Researcher: The target is domain 2 of elongation factor Tu from Anaerocolumna aminovalerica, and the starting binder is an antibody Fv. Both are numbered sequentially along each chain.
Target sequence: MGIFNIFSKKEDISELGKYAFEMQIDDIFSLIPTGVVLVGIIRKGKIHTNSDIMIIDKNGKILHKKIVSAMEQFYKPVSFAKKGQAVAIKLDNITKEEINIGNYIVIE
Starting VH (H:) and VL (L:): VH: QVQLQQSGGGSVKPGGSLKLSCSASGFTINFFIMSWVRQTPEKRLEWVASMDQDGDTAYPDTVKGRFTISRDTVKNIVYLQMSSLRSEDTAMYYCVRDYFIIIYWGQGTTVTVSS VL: DVLLTQTPLSLPVSLGEQASISCRSSQSLLDSNGIASLEWYLQKPGQSPKLLIYKTMNRASGVPDRFSGSGSGTDFTLKISRVEAEDLGIYYCFQGYGAPLTFGGGTKLEIK

Predicted structure:
Amino acid sequence: MGIFNIFSKKEDISELGKYAFEMQIDDIFSLIPTGVVLVGIIRKGKIHTNSDIMIIDKNGKILHKKIVSAMEQFYKPVSFAKKGQAVAIKLDNITKEEINIGNYIVIE
Amino acid sequence: QVQLQQSGGGSVKPGGSLKLSCSASGFTINFFIMSWVRQTPEKRLEWVASMDQDGDTAYPDTVKGRFTISRDTVKNIVYLQMSSLRSEDTAMYYCVRDYFIIIYWGQGTTVTVSS
Amino acid sequence: DVLLTQTPLSLPVSLGEQASISCRSSQSLLDSNGIASLEWYLQKPGQSPKLLIYKTMNRASGVPDRFSGSGSGTDFTLKISRVEAEDLGIYYCFQGYGAPLTFGGGTKLEIK
């Protein structure tokens, strides 16, 4: 029974990472005058404004390296977010067309 | 796909009670802020309840103490328990998922409070 | 409380004309980045409200470019450059920045 439970509790998405922080991108919004907002639920770790992050595809290929310029929860700026929370993350100097839903934000 | 399917409305006398249900599919409700918004016969939209990811609730003064938002995270259902109903509570009640912006509204459930 | 005042209450137009709807907030909606969290919704007859504009000027996915939003801290405008029949309904501004969450009183866009 115990071995069976271990296999049945396997998390598909957690298999991607050795990373300290992981969030799958669920939605992407443009923000005028500049930047994108990436929205998702934090699956592992914690993140701060000004964190250095990477955007990777589902195979672990690094697509972009960026700095978190701002974060928001429920219409209010926040400086910190952690596992189990939804968060909106603003990135500068990148367009919506350079990112796909289902990419990941990770921190080593 | 994200859907919010509502039920439980109807007509009651003043002082009565009703419990509205909002069945969510395509997402897990306890990772979002879930809210109730009502539309009066005069077509005014009013926020009446919210529950955040941690289960903390908020209400405007007009319904505080009379309305209770709750959830069943196993069945993925959000509820609005309404008590001590007044004629001014007559409205179409919408369940909404609030995340970054309000983008998903249920179909609405009519509540009528009259003698 | 943040009070949103919409004008006009009713806006009769001919198809193809420009429409302009105003929303004034009793308090500034600017965040620390200078961006106002003001949204616009359209409710067509028999439907739930649907998002048109977020963060003052950003169109939601699938919203035609004849819709534009503008404004700053307290004064906001929604413009429709050429009104089409599918644009008819009630328009609401909304803010979730200050508690409690509040909507404007609505503007009914209708044919002359």
């Amino acid at each position: 029974m115990g071995i069976f439970n271990i296999f049945s509790k396997k998390e598909d998405i957690s298999e991607l990472g050795k990373y300290a922080f992981e969030m799958q991108i669920d939605d992407i919004f443009s923000l005028i005058p500049t930047g994108v907002v990436l929205v998702g639920i934090i699956r592992k770790g914690k993140i701060h404004t000004n964190s250095d992050i990477m955007i990777i595809d589902k195979n672990g290929k690094i697509l972009h390296k960026k700095i978190v310029s701002a974060m928001e929860q429920f219409y209010k700026p926040v400086s910190f977010a952690k596992k189990g929370q939804a968060v909106a993350i603003k990135l500068d100097n990148i367009t919506k067309e350079e990112i796909n839903i289902g990419n990941y934000i990770v921190i080593e | 796909q994200v859907q919010l399917q509502q039920s439980g409305g109807g007509s009651v006398k003043p002082g009565g009670s009703l419990k509205l249900s909002c069945s969510a599919s395509g997402f897990t409700i306890n990772f979002f802020i879930m809210s109730w918004v009502r539309q009066t016969p005069e077509k005014r939209l009013e926020w009446v309840a919210s529950m955040d990811q941690d289960g903390d609730t908020a209400y405007p003064d007009t319904v505080k103490g009379r309305f209770t938002i709750s959830r069943d995270t196993v069945k993925n259902i959000v509820y609005l328990q309404m008590s001590s109903l007044r004629s001014e509570d007559t409205a179409m009640y919408y369940c909404v998922r609030d995340y970054f912006i309000i983008i998903y509204w249920g179909q609405g459930t009519t509540v009528t409070v009259s003698s | 409380d943040v009070l949103l005042t919409q004008t006009p209450l009713s806006l009769p137009v001919s198809l193809g004309e420009q429409a302009s709807i105003s929303c004034r907030s009793s308090q500034s909606l600017l965040d620390s980045n200078g961006i106002a969290s003001l949204e616009w919704y359209l409710q067509k007859p028999g439907q739930s409200p649907k998002l048109l504009i977020y963060k003052t000027m950003n169109r939601a996915s699938g919203v035609p470019d004849r819709f534009s939003g503008s404004g700053s801290g307290t004064d906001f405008t929604l413009k429709i450059s050429r009104v089409e029949a599918e644009d008819l309904g009630i328009y609401y501004c909304f803010q979730g920045y200050g508690a409690p969450l509040t909507f404007g009183g609505g503007t009914k866009l209708e044919i002359k």

Modeller: Every structure and every effect here is computed by a prediction model scoring the interface; nothing has been confirmed by experiment.

Researcher: The first mutant carries one substitution in the first light-chain loop, CDR-L1: L:Ser32 to Asn. How does it fare against the parent?

Modeller: It is predicted to be strongly damaging, so the parent stays. L:Ser32 only grazes the target's Pro77. With Asn there, the model no longer places the binder reliably, so there are no new contacts to compare. So slight a contact does not explain so large a loss.

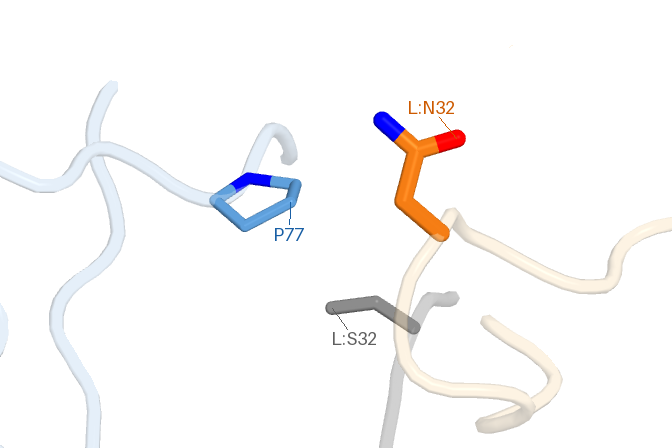
Close-up of L:Ser32 to Asn, old side chain gray and new one orange, with the target's Pro77 in blue. These views use one predicted model apiece and draw its polar contacts as dashes; only those that persist from model to model count as bonds in the text.

Researcher: Next is L:Tyr54 to Leu, at a framework position beside CDR-L2.

Modeller: Predicted affinity falls sharply, and the parent is unchanged. L:Tyr54 packs against the target's Phe29 and its side chain hydrogen-bonds to the backbone of target Ser30. The mutant has no dependable pose. A likely reason is that Leu is greasy but has neither the aromatic ring nor a hydroxyl to hydrogen-bond with.

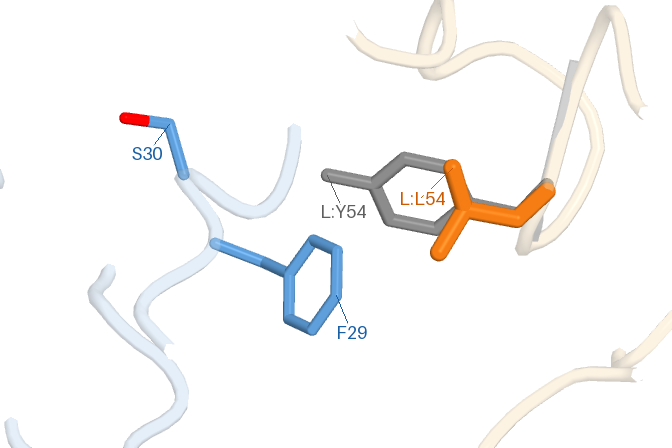
Close-up of L:Tyr54 to Leu, with the target's Phe29 and Ser30.

Researcher: This mutant has three substitutions: H:Phe31 to Asn and H:Phe32 to Asn in CDR-H1, and L:Asn58 to Val in CDR-L2.

Modeller: The trio is predicted to be badly damaging and is not kept. In the parent, both Phe residues pack on target Ile41, while the L:Asn58 side chain hydrogen-bonds to the backbone of target Ile32 and touches Leu31. None of this survives in a trustworthy pose. Val cannot make that hydrogen bond, which may contribute, but the three changes cannot be separated.

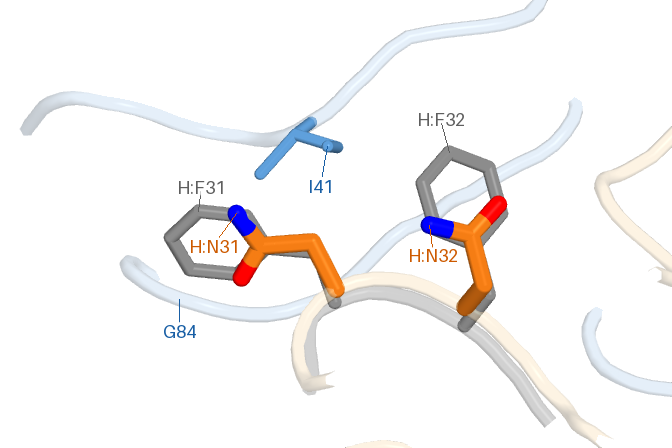
Close-up of H:Phe31 to Asn and H:Phe32 to Asn, laid onto the earlier design's pose, with the target's Ile41 and Gly84.

Researcher: Now CDR-H3: H:Tyr99 to Asp and H:Phe100 to Leu, together with L:Tyr97 to Trp in CDR-L3.

Modeller: Predicted affinity drops heavily, so the parent holds. H:Phe100 lies against the target's Phe29, Val37, Val39, Glu72 and Ala88. H:Tyr99 covers Val39, Gly40 and Ala86 and hydrogen-bonds to the backbone of Gly40. L:Tyr97 makes only marginal contact. The mutant's placement is unreliable. Putting a charged Asp where an aromatic ring meets a largely nonpolar surface is a plausible contributor, though not an isolated one.

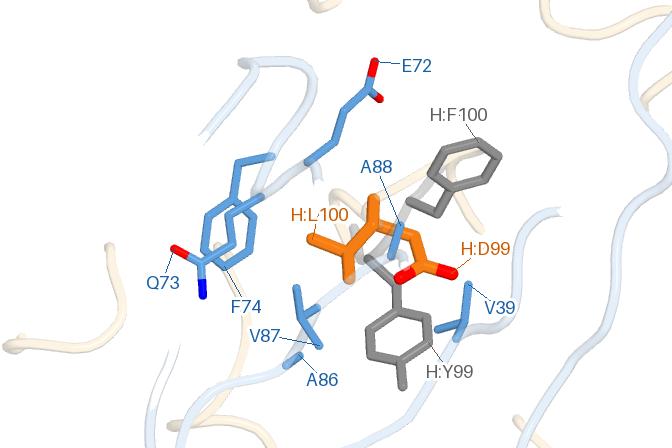
Close-up of H:Phe100 to Leu and H:Tyr99 to Asp, with the target's Val39, Glu72, Gln73, Phe74, Ala86, Val87 and Ala88.

Researcher: Back to CDR-L1 for a single substitution, L:Asn33 to Leu.

Modeller: This one is tolerated: predicted affinity is essentially level, and the parent is retained. Asn and Leu alike make only slight contact with target Ala70, so the swap from polar to greasy probably has little to act on.

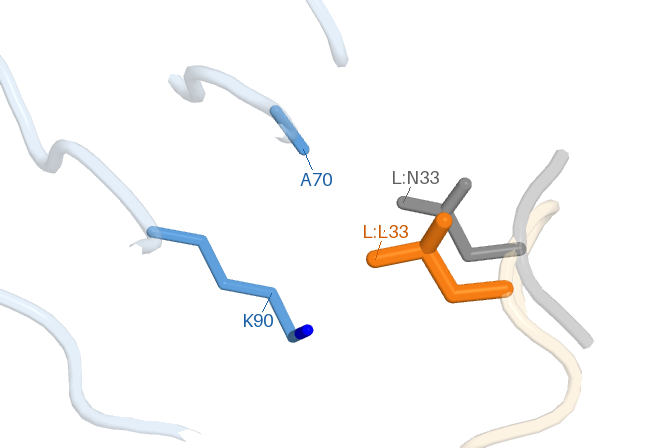
Close-up of L:Asn33 to Leu, with the target's Ala70 and Lys90.

Researcher: What about H:Ile33 to Leu in CDR-H1, H:Tyr99 to Glu in CDR-H3 and L:Tyr97 to His in CDR-L3?

Modeller: The mutant is predicted to be damaging, though less severely than some others, and it is dropped. H:Leu33 still packs on target Phe74, as Ile does. H:Glu99 loses the hydrogen bond to Gly40 and merely skims its neighbors, and L:His97 has no lasting contact. The clearest loss is at H:99, where a charged side chain probably suits the nonpolar patch less well than Tyr.

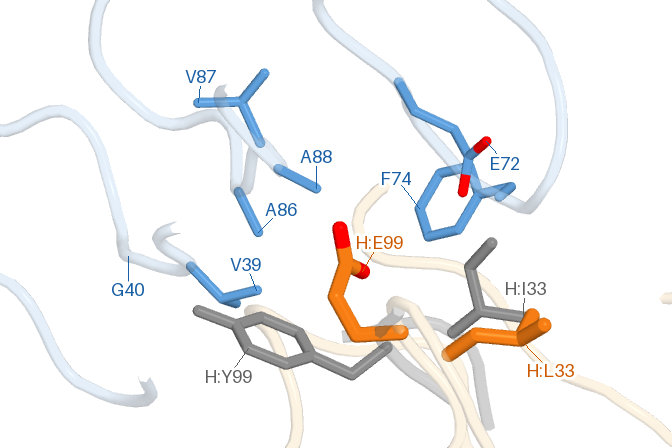
Close-up of H:Tyr99 to Glu and H:Ile33 to Leu, with the target's Val39, Gly40, Glu72, Phe74, Ala86, Val87 and Ala88.

Researcher: The next mutant combines H:Ile101 to Thr in CDR-H3, L:Asn58 to Ser in CDR-L2 and L:Gly96 to Tyr in CDR-L3.

Modeller: Predicted affinity falls a long way, and the parent remains. H:Ile101 packs on target Phe29, L:Asn58 holds the Leu31 and Ile32 stretch, and L:Gly96 lightly meets Phe74 and Tyr75. The model gives no firm pose for the mutant. Ser is polar but smaller than Asn, so it may not reach as well; the effect of each change remains unknown.

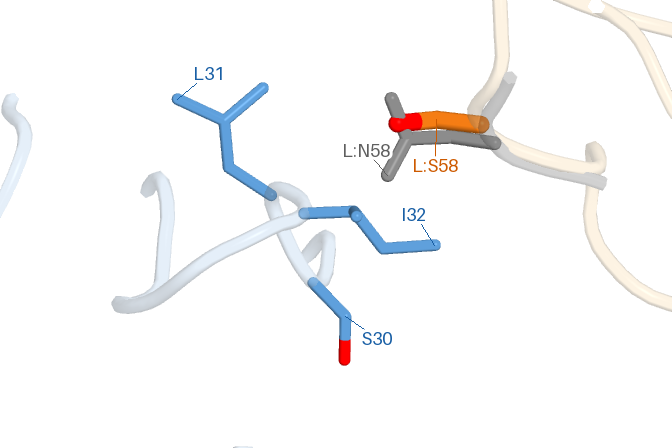
Close-up of L:Asn58 to Ser, laid onto the earlier design's pose, with the target's Ser30, Leu31 and Ile32.

Researcher: And three light-chain substitutions: L:Asn58 to Asp in CDR-L2, with L:Gly96 to Ala and L:Tyr97 to His in CDR-L3?

Modeller: They are predicted to be severely damaging together, so nothing carries forward. Once more the binder has no reliable placement. Asp is close to Asn in size but brings a negative charge, which may not suit this spot. The two CDR-L3 residues start with only light contacts, yet their share cannot be ruled out.

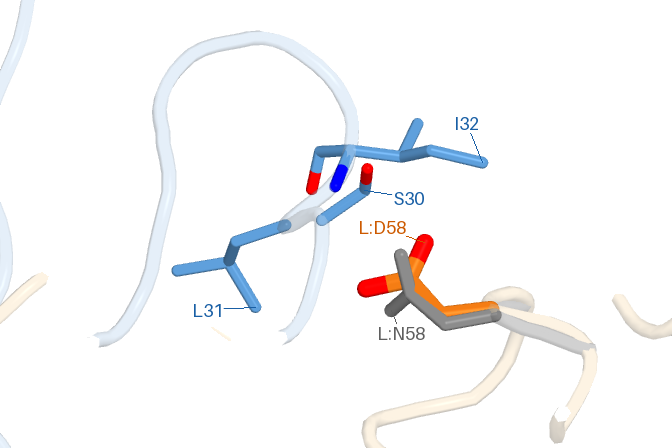
Close-up of L:Asn58 to Asp, laid onto the earlier design's pose, with the target's Ser30, Leu31 and Ile32.

Researcher: Consider H:Phe32 to Asn in CDR-H1, this time alone.

Modeller: It is predicted to be highly advantageous, and the mutant becomes the new parent. The packing of H:Phe32 on target Ile41 disappears, and H:Asn32 makes no steady contact itself. Meanwhile H:Tyr99 gains a hydrogen bond and packing with target Asp26, while giving up Ala86. Perhaps a smaller, polar residue here lets H:Tyr99 settle better, but the contacts only suggest this.

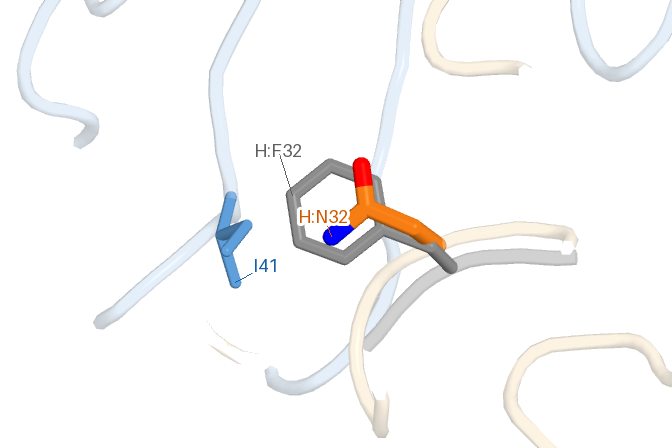
Close-up of H:Phe32 to Asn, with the target's Ile41.

Researcher: On that parent, three CDR-H3 substitutions follow: H:Asp98 to Tyr, H:Ile101 to Pro and H:Ile103 to Thr.

Modeller: Predicted affinity rises again, and all three are carried forward. H:Asp98 hydrogen-bonds to and packs on target Tyr75; H:Tyr98 packs on both Phe74 and Tyr75. H:Pro101 keeps the contact with Phe29, whereas H:Thr103 loses its own. L:Tyr54 also lets go of Phe29 and Ser30. An aromatic ring facing two target aromatics is a reasonable explanation, but the trio shares the credit.

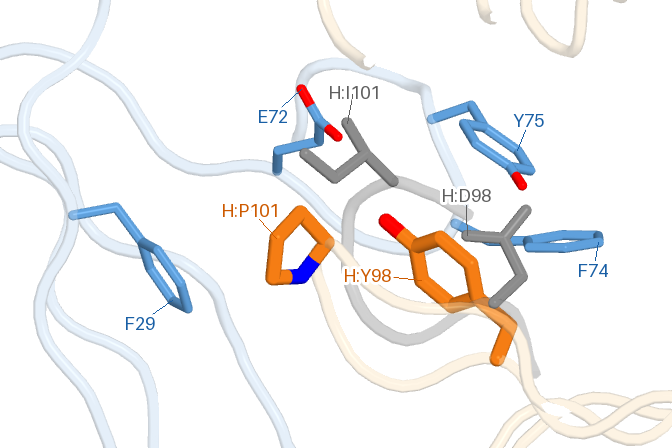
Close-up of H:Asp98 to Tyr and H:Ile101 to Pro, with the target's Phe29, Glu72, Phe74 and Tyr75.

Researcher: Now H:Thr28 to Ile in CDR-H1, H:Tyr98 to His in CDR-H3 and L:Tyr97 to Trp in CDR-L3.

Modeller: This combination is predicted to be strongly damaging; the parent stands. H:His98 keeps Phe74 but loses Tyr75, perhaps because its ring is smaller. H:Ile28 touches nothing steadily, as Thr did. L:Trp97 stays on Pro77 and adds a backbone hydrogen bond to target Lys76, and L:Tyr54 recovers its contacts. These gains do not rescue the mutant, and the contacts do not fully account for the size of the fall.

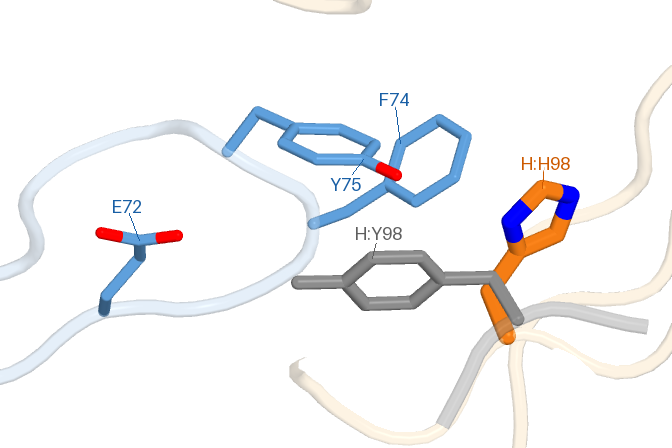
Close-up of H:Tyr98 to His, with the target's Glu72, Phe74 and Tyr75.

Researcher: The following mutant has H:Ile33 to Thr in CDR-H1, H:Phe100 to Tyr in CDR-H3 and L:Ser32 to Glu in CDR-L1.

Modeller: The set is predicted to be advantageous, and all three substitutions join the parent. H:Thr33 still packs on target Phe74, and H:Tyr100 keeps every contact of the Phe. L:Glu32 now packs on Pro77, which Ser only grazes. Tyr preserves the aromatic ring while adding polarity, which may help, but no single change can claim the gain.

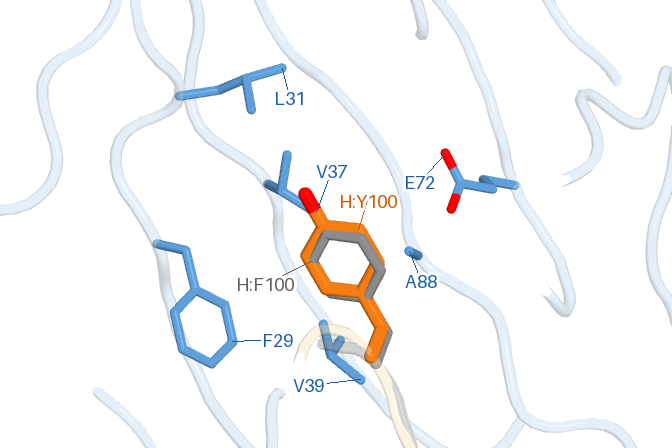
Close-up of H:Phe100 to Tyr, with the target's Phe29, Leu31, Val37, Val39, Glu72 and Ala88.

Researcher: From there, H:Tyr98 to Leu in CDR-H3, L:Glu39 to Asp in CDR-L1 and L:Asn58 to Leu in CDR-L2?

Modeller: Predicted affinity collapses, and the parent is kept. In it, H:Tyr98 hydrogen-bonds to target Glu72 and packs on Phe74 and Tyr75, L:Glu39 hydrogen-bonds to Tyr75, and L:Asn58 holds the Ile32 backbone. The mutant has no dependable pose. Leu side chains cannot hydrogen-bond, so two of these links are unavailable; which loss matters most is unresolved.

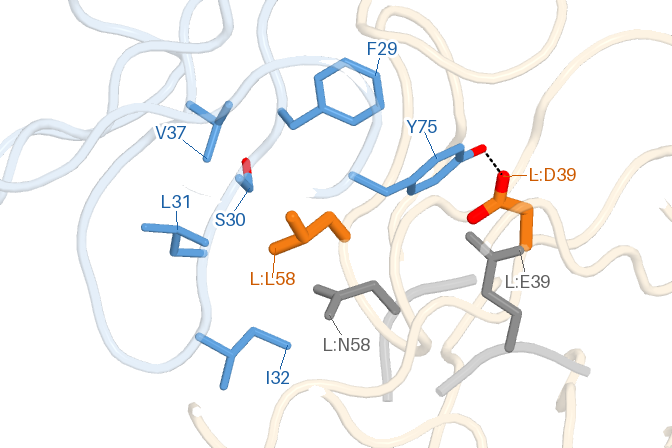
Close-up of L:Asn58 to Leu and L:Glu39 to Asp, with the target's Phe29, Ser30, Leu31, Ile32, Val37 and Tyr75.

Researcher: Next come H:Gln53 to Tyr in CDR-H2, H:Pro101 to Met in CDR-H3 and L:Glu39 to Gly in CDR-L1.

Modeller: They are predicted to be very damaging as a group, and none is adopted. The binder shifts on the target. H:Tyr53 trades its hold on Ala86 for a hydrogen bond to Gln73, H:Met101 loses Phe29, and L:Gly39, having no side chain, loses Tyr75. The hydrogen bonds from H:Asp54 to Gln85 and H:Tyr98 to Glu72 go too. With so much moving, no one substitution can be blamed.

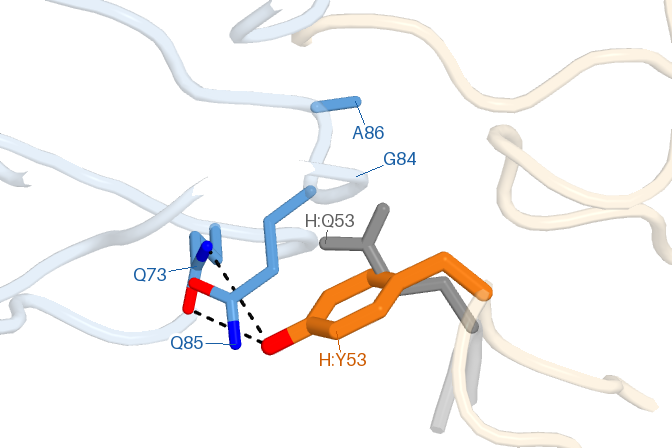
Close-up of H:Gln53 to Tyr, with the target's Gln73, Gly84, Gln85 and Ala86.

Researcher: A single light-chain substitution now, L:Met57 to Ala in CDR-L2.

Modeller: It is tolerated, with no meaningful change in predicted affinity, and the parent continues. Both side chains pack on target Ile32, so the extra bulk of Met seems to add little.

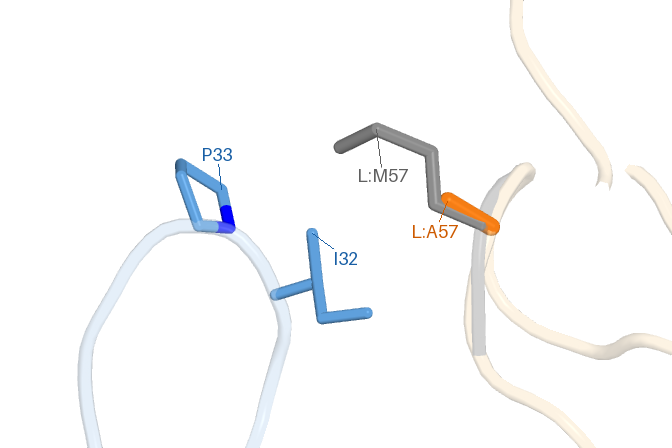
Close-up of L:Met57 to Ala, with the target's Ile32 and Pro33.

Researcher: How about H:Thr33 to Asn in CDR-H1, H:Tyr99 to Phe in CDR-H3 and L:Gly96 to Asn in CDR-L3?

Modeller: The mutant is predicted to be profoundly damaging, leaving the parent in place. H:Tyr99 hydrogen-bonds to target Asp26 and packs on Val39 and Ala86; H:Thr33 packs on Phe74. No reliable pose remains. Phe keeps the ring but lacks the hydroxyl needed for the Asp26 bond, a likely though unisolated part of the loss.

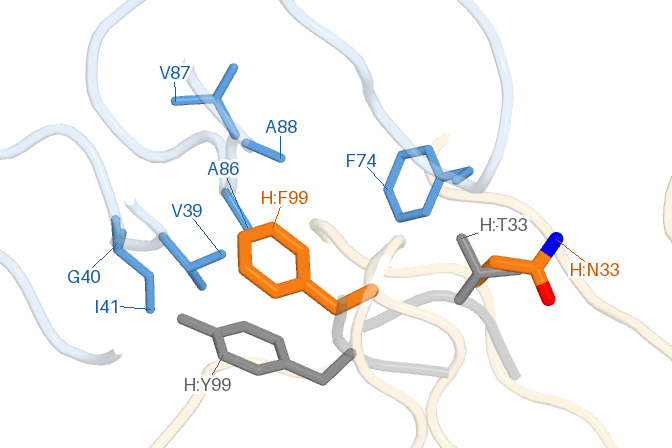
Close-up of H:Tyr99 to Phe and H:Thr33 to Asn, with the target's Val39, Gly40, Ile41, Phe74, Ala86, Val87 and Ala88.

Researcher: Then L:Ile35 to Leu in CDR-L1, L:Tyr54 to Trp in the framework and L:Met57 to Asn in CDR-L2.

Modeller: Predicted affinity barely moves, so the trio is tolerated but not taken up. L:Trp54 packs on target Phe29 and Leu31, where Tyr now only brushes Phe29 and Ser30, and L:Asn57 keeps Ile32. Against that, H:Tyr98 loses its hydrogen bond to Glu72, and L:Lys55 and L:Asn58 lose some packing. Gains and losses may simply offset.

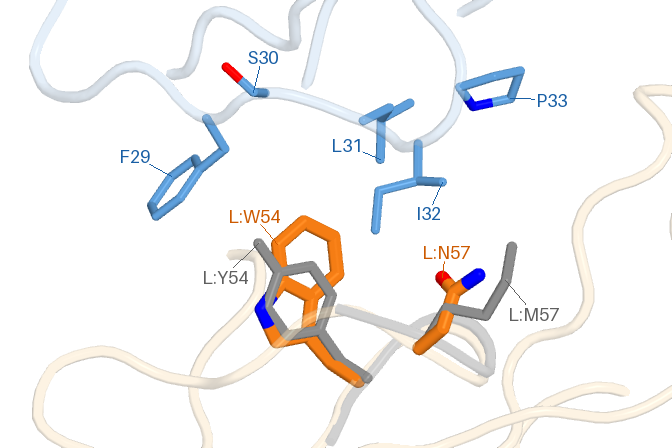
Close-up of L:Tyr54 to Trp and L:Met57 to Asn, with the target's Phe29, Ser30, Leu31, Ile32 and Pro33.

Researcher: And H:Phe31 to Leu and H:Ser35 to Asn in CDR-H1, with L:Tyr54 to His in the framework?

Modeller: This is predicted to be damaging, and the parent stays. H:Leu31 keeps target Ile41 but loses Gly84, plausibly because it is smaller than Phe. H:Asn35 gains packing on Phe74, while L:His54 has no steady contact. The balance is unfavorable, without showing which change drives it.

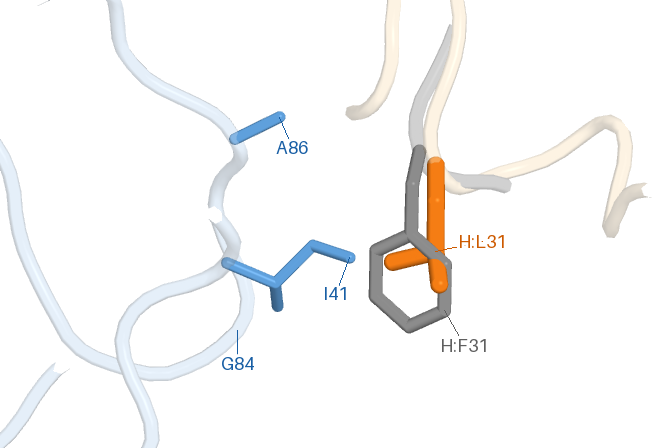
Close-up of H:Phe31 to Leu, with the target's Ile41, Gly84 and Ala86.

Researcher: Which design is best overall, and what does it carry?

Modeller: The current parent, predicted to be far better than the start. It carries H:Phe32 to Asn, H:Ile33 to Thr, H:Asp98 to Tyr, H:Phe100 to Tyr, H:Ile101 to Pro, H:Ile103 to Thr and L:Ser32 to Glu.
Best design, VH and VL: VH: QVQLQQSGGGSVKPGGSLKLSCSASGFTINFNTMSWVRQTPEKRLEWVASMDQDGDTAYPDTVKGRFTISRDTVKNIVYLQMSSLRSEDTAMYYCVRYYYPITYWGQGTTVTVSS VL: DVLLTQTPLSLPVSLGEQASISCRSSQSLLDENGIASLEWYLQKPGQSPKLLIYKTMNRASGVPDRFSGSGSGTDFTLKISRVEAEDLGIYYCFQGYGAPLTFGGGTKLEIK

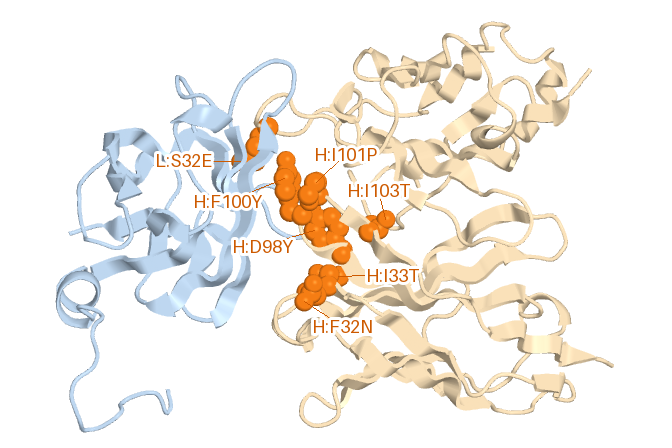
The whole final complex, target pale blue and binder pale orange, with the side chains that differ from the start as orange spheres.

Researcher: So what does this target want from a binder?

Modeller: The predictions favor an aromatic CDR-H3 with hydroxyls. Position H:100 wants a ring, Phe or better-placed company with Tyr, over the target's Phe29, Val37, Val39 and Ala88. H:99 favors Tyr, which combines packing with a hydrogen bond to Asp26; Asp, Glu and Phe all appear in losing mutants. H:98 does best as Tyr, near Phe74, Tyr75 and Glu72, while His and Leu appear only in losing sets. At H:101, Pro keeps contact with Phe29.

Researcher: And the other loops?

Modeller: H:31 favors Phe against Ile41 and Gly84, but H:32 is better as Asn than Phe, the clearest lesson because that change is tested alone. On the light chain, L:Asn58 looks important for the Ile32 backbone: Val, Ser, Asp and Leu all occur in heavily damaged mutants, though never alone. L:Glu39 is worth keeping for Tyr75, with the same caveat. L:Lys55 forms a salt bridge with Glu72 and is never varied, so its value is inferred from charge. L:33 and L:57 are more forgiving.

Researcher: What is best avoided?

Modeller: The predictions disfavor acids at H:99, loss of the aromatic rings in CDR-H3, and replacing L:Asn58. L:32 needs care: Asn alone is strongly damaging, yet Glu sits in an improved trio. L:54 depends on context too, since Leu fails in the starting design while Trp is tolerated later, in company. Most other verdicts come from combined substitutions, so they are leads to test singly rather than settled rules.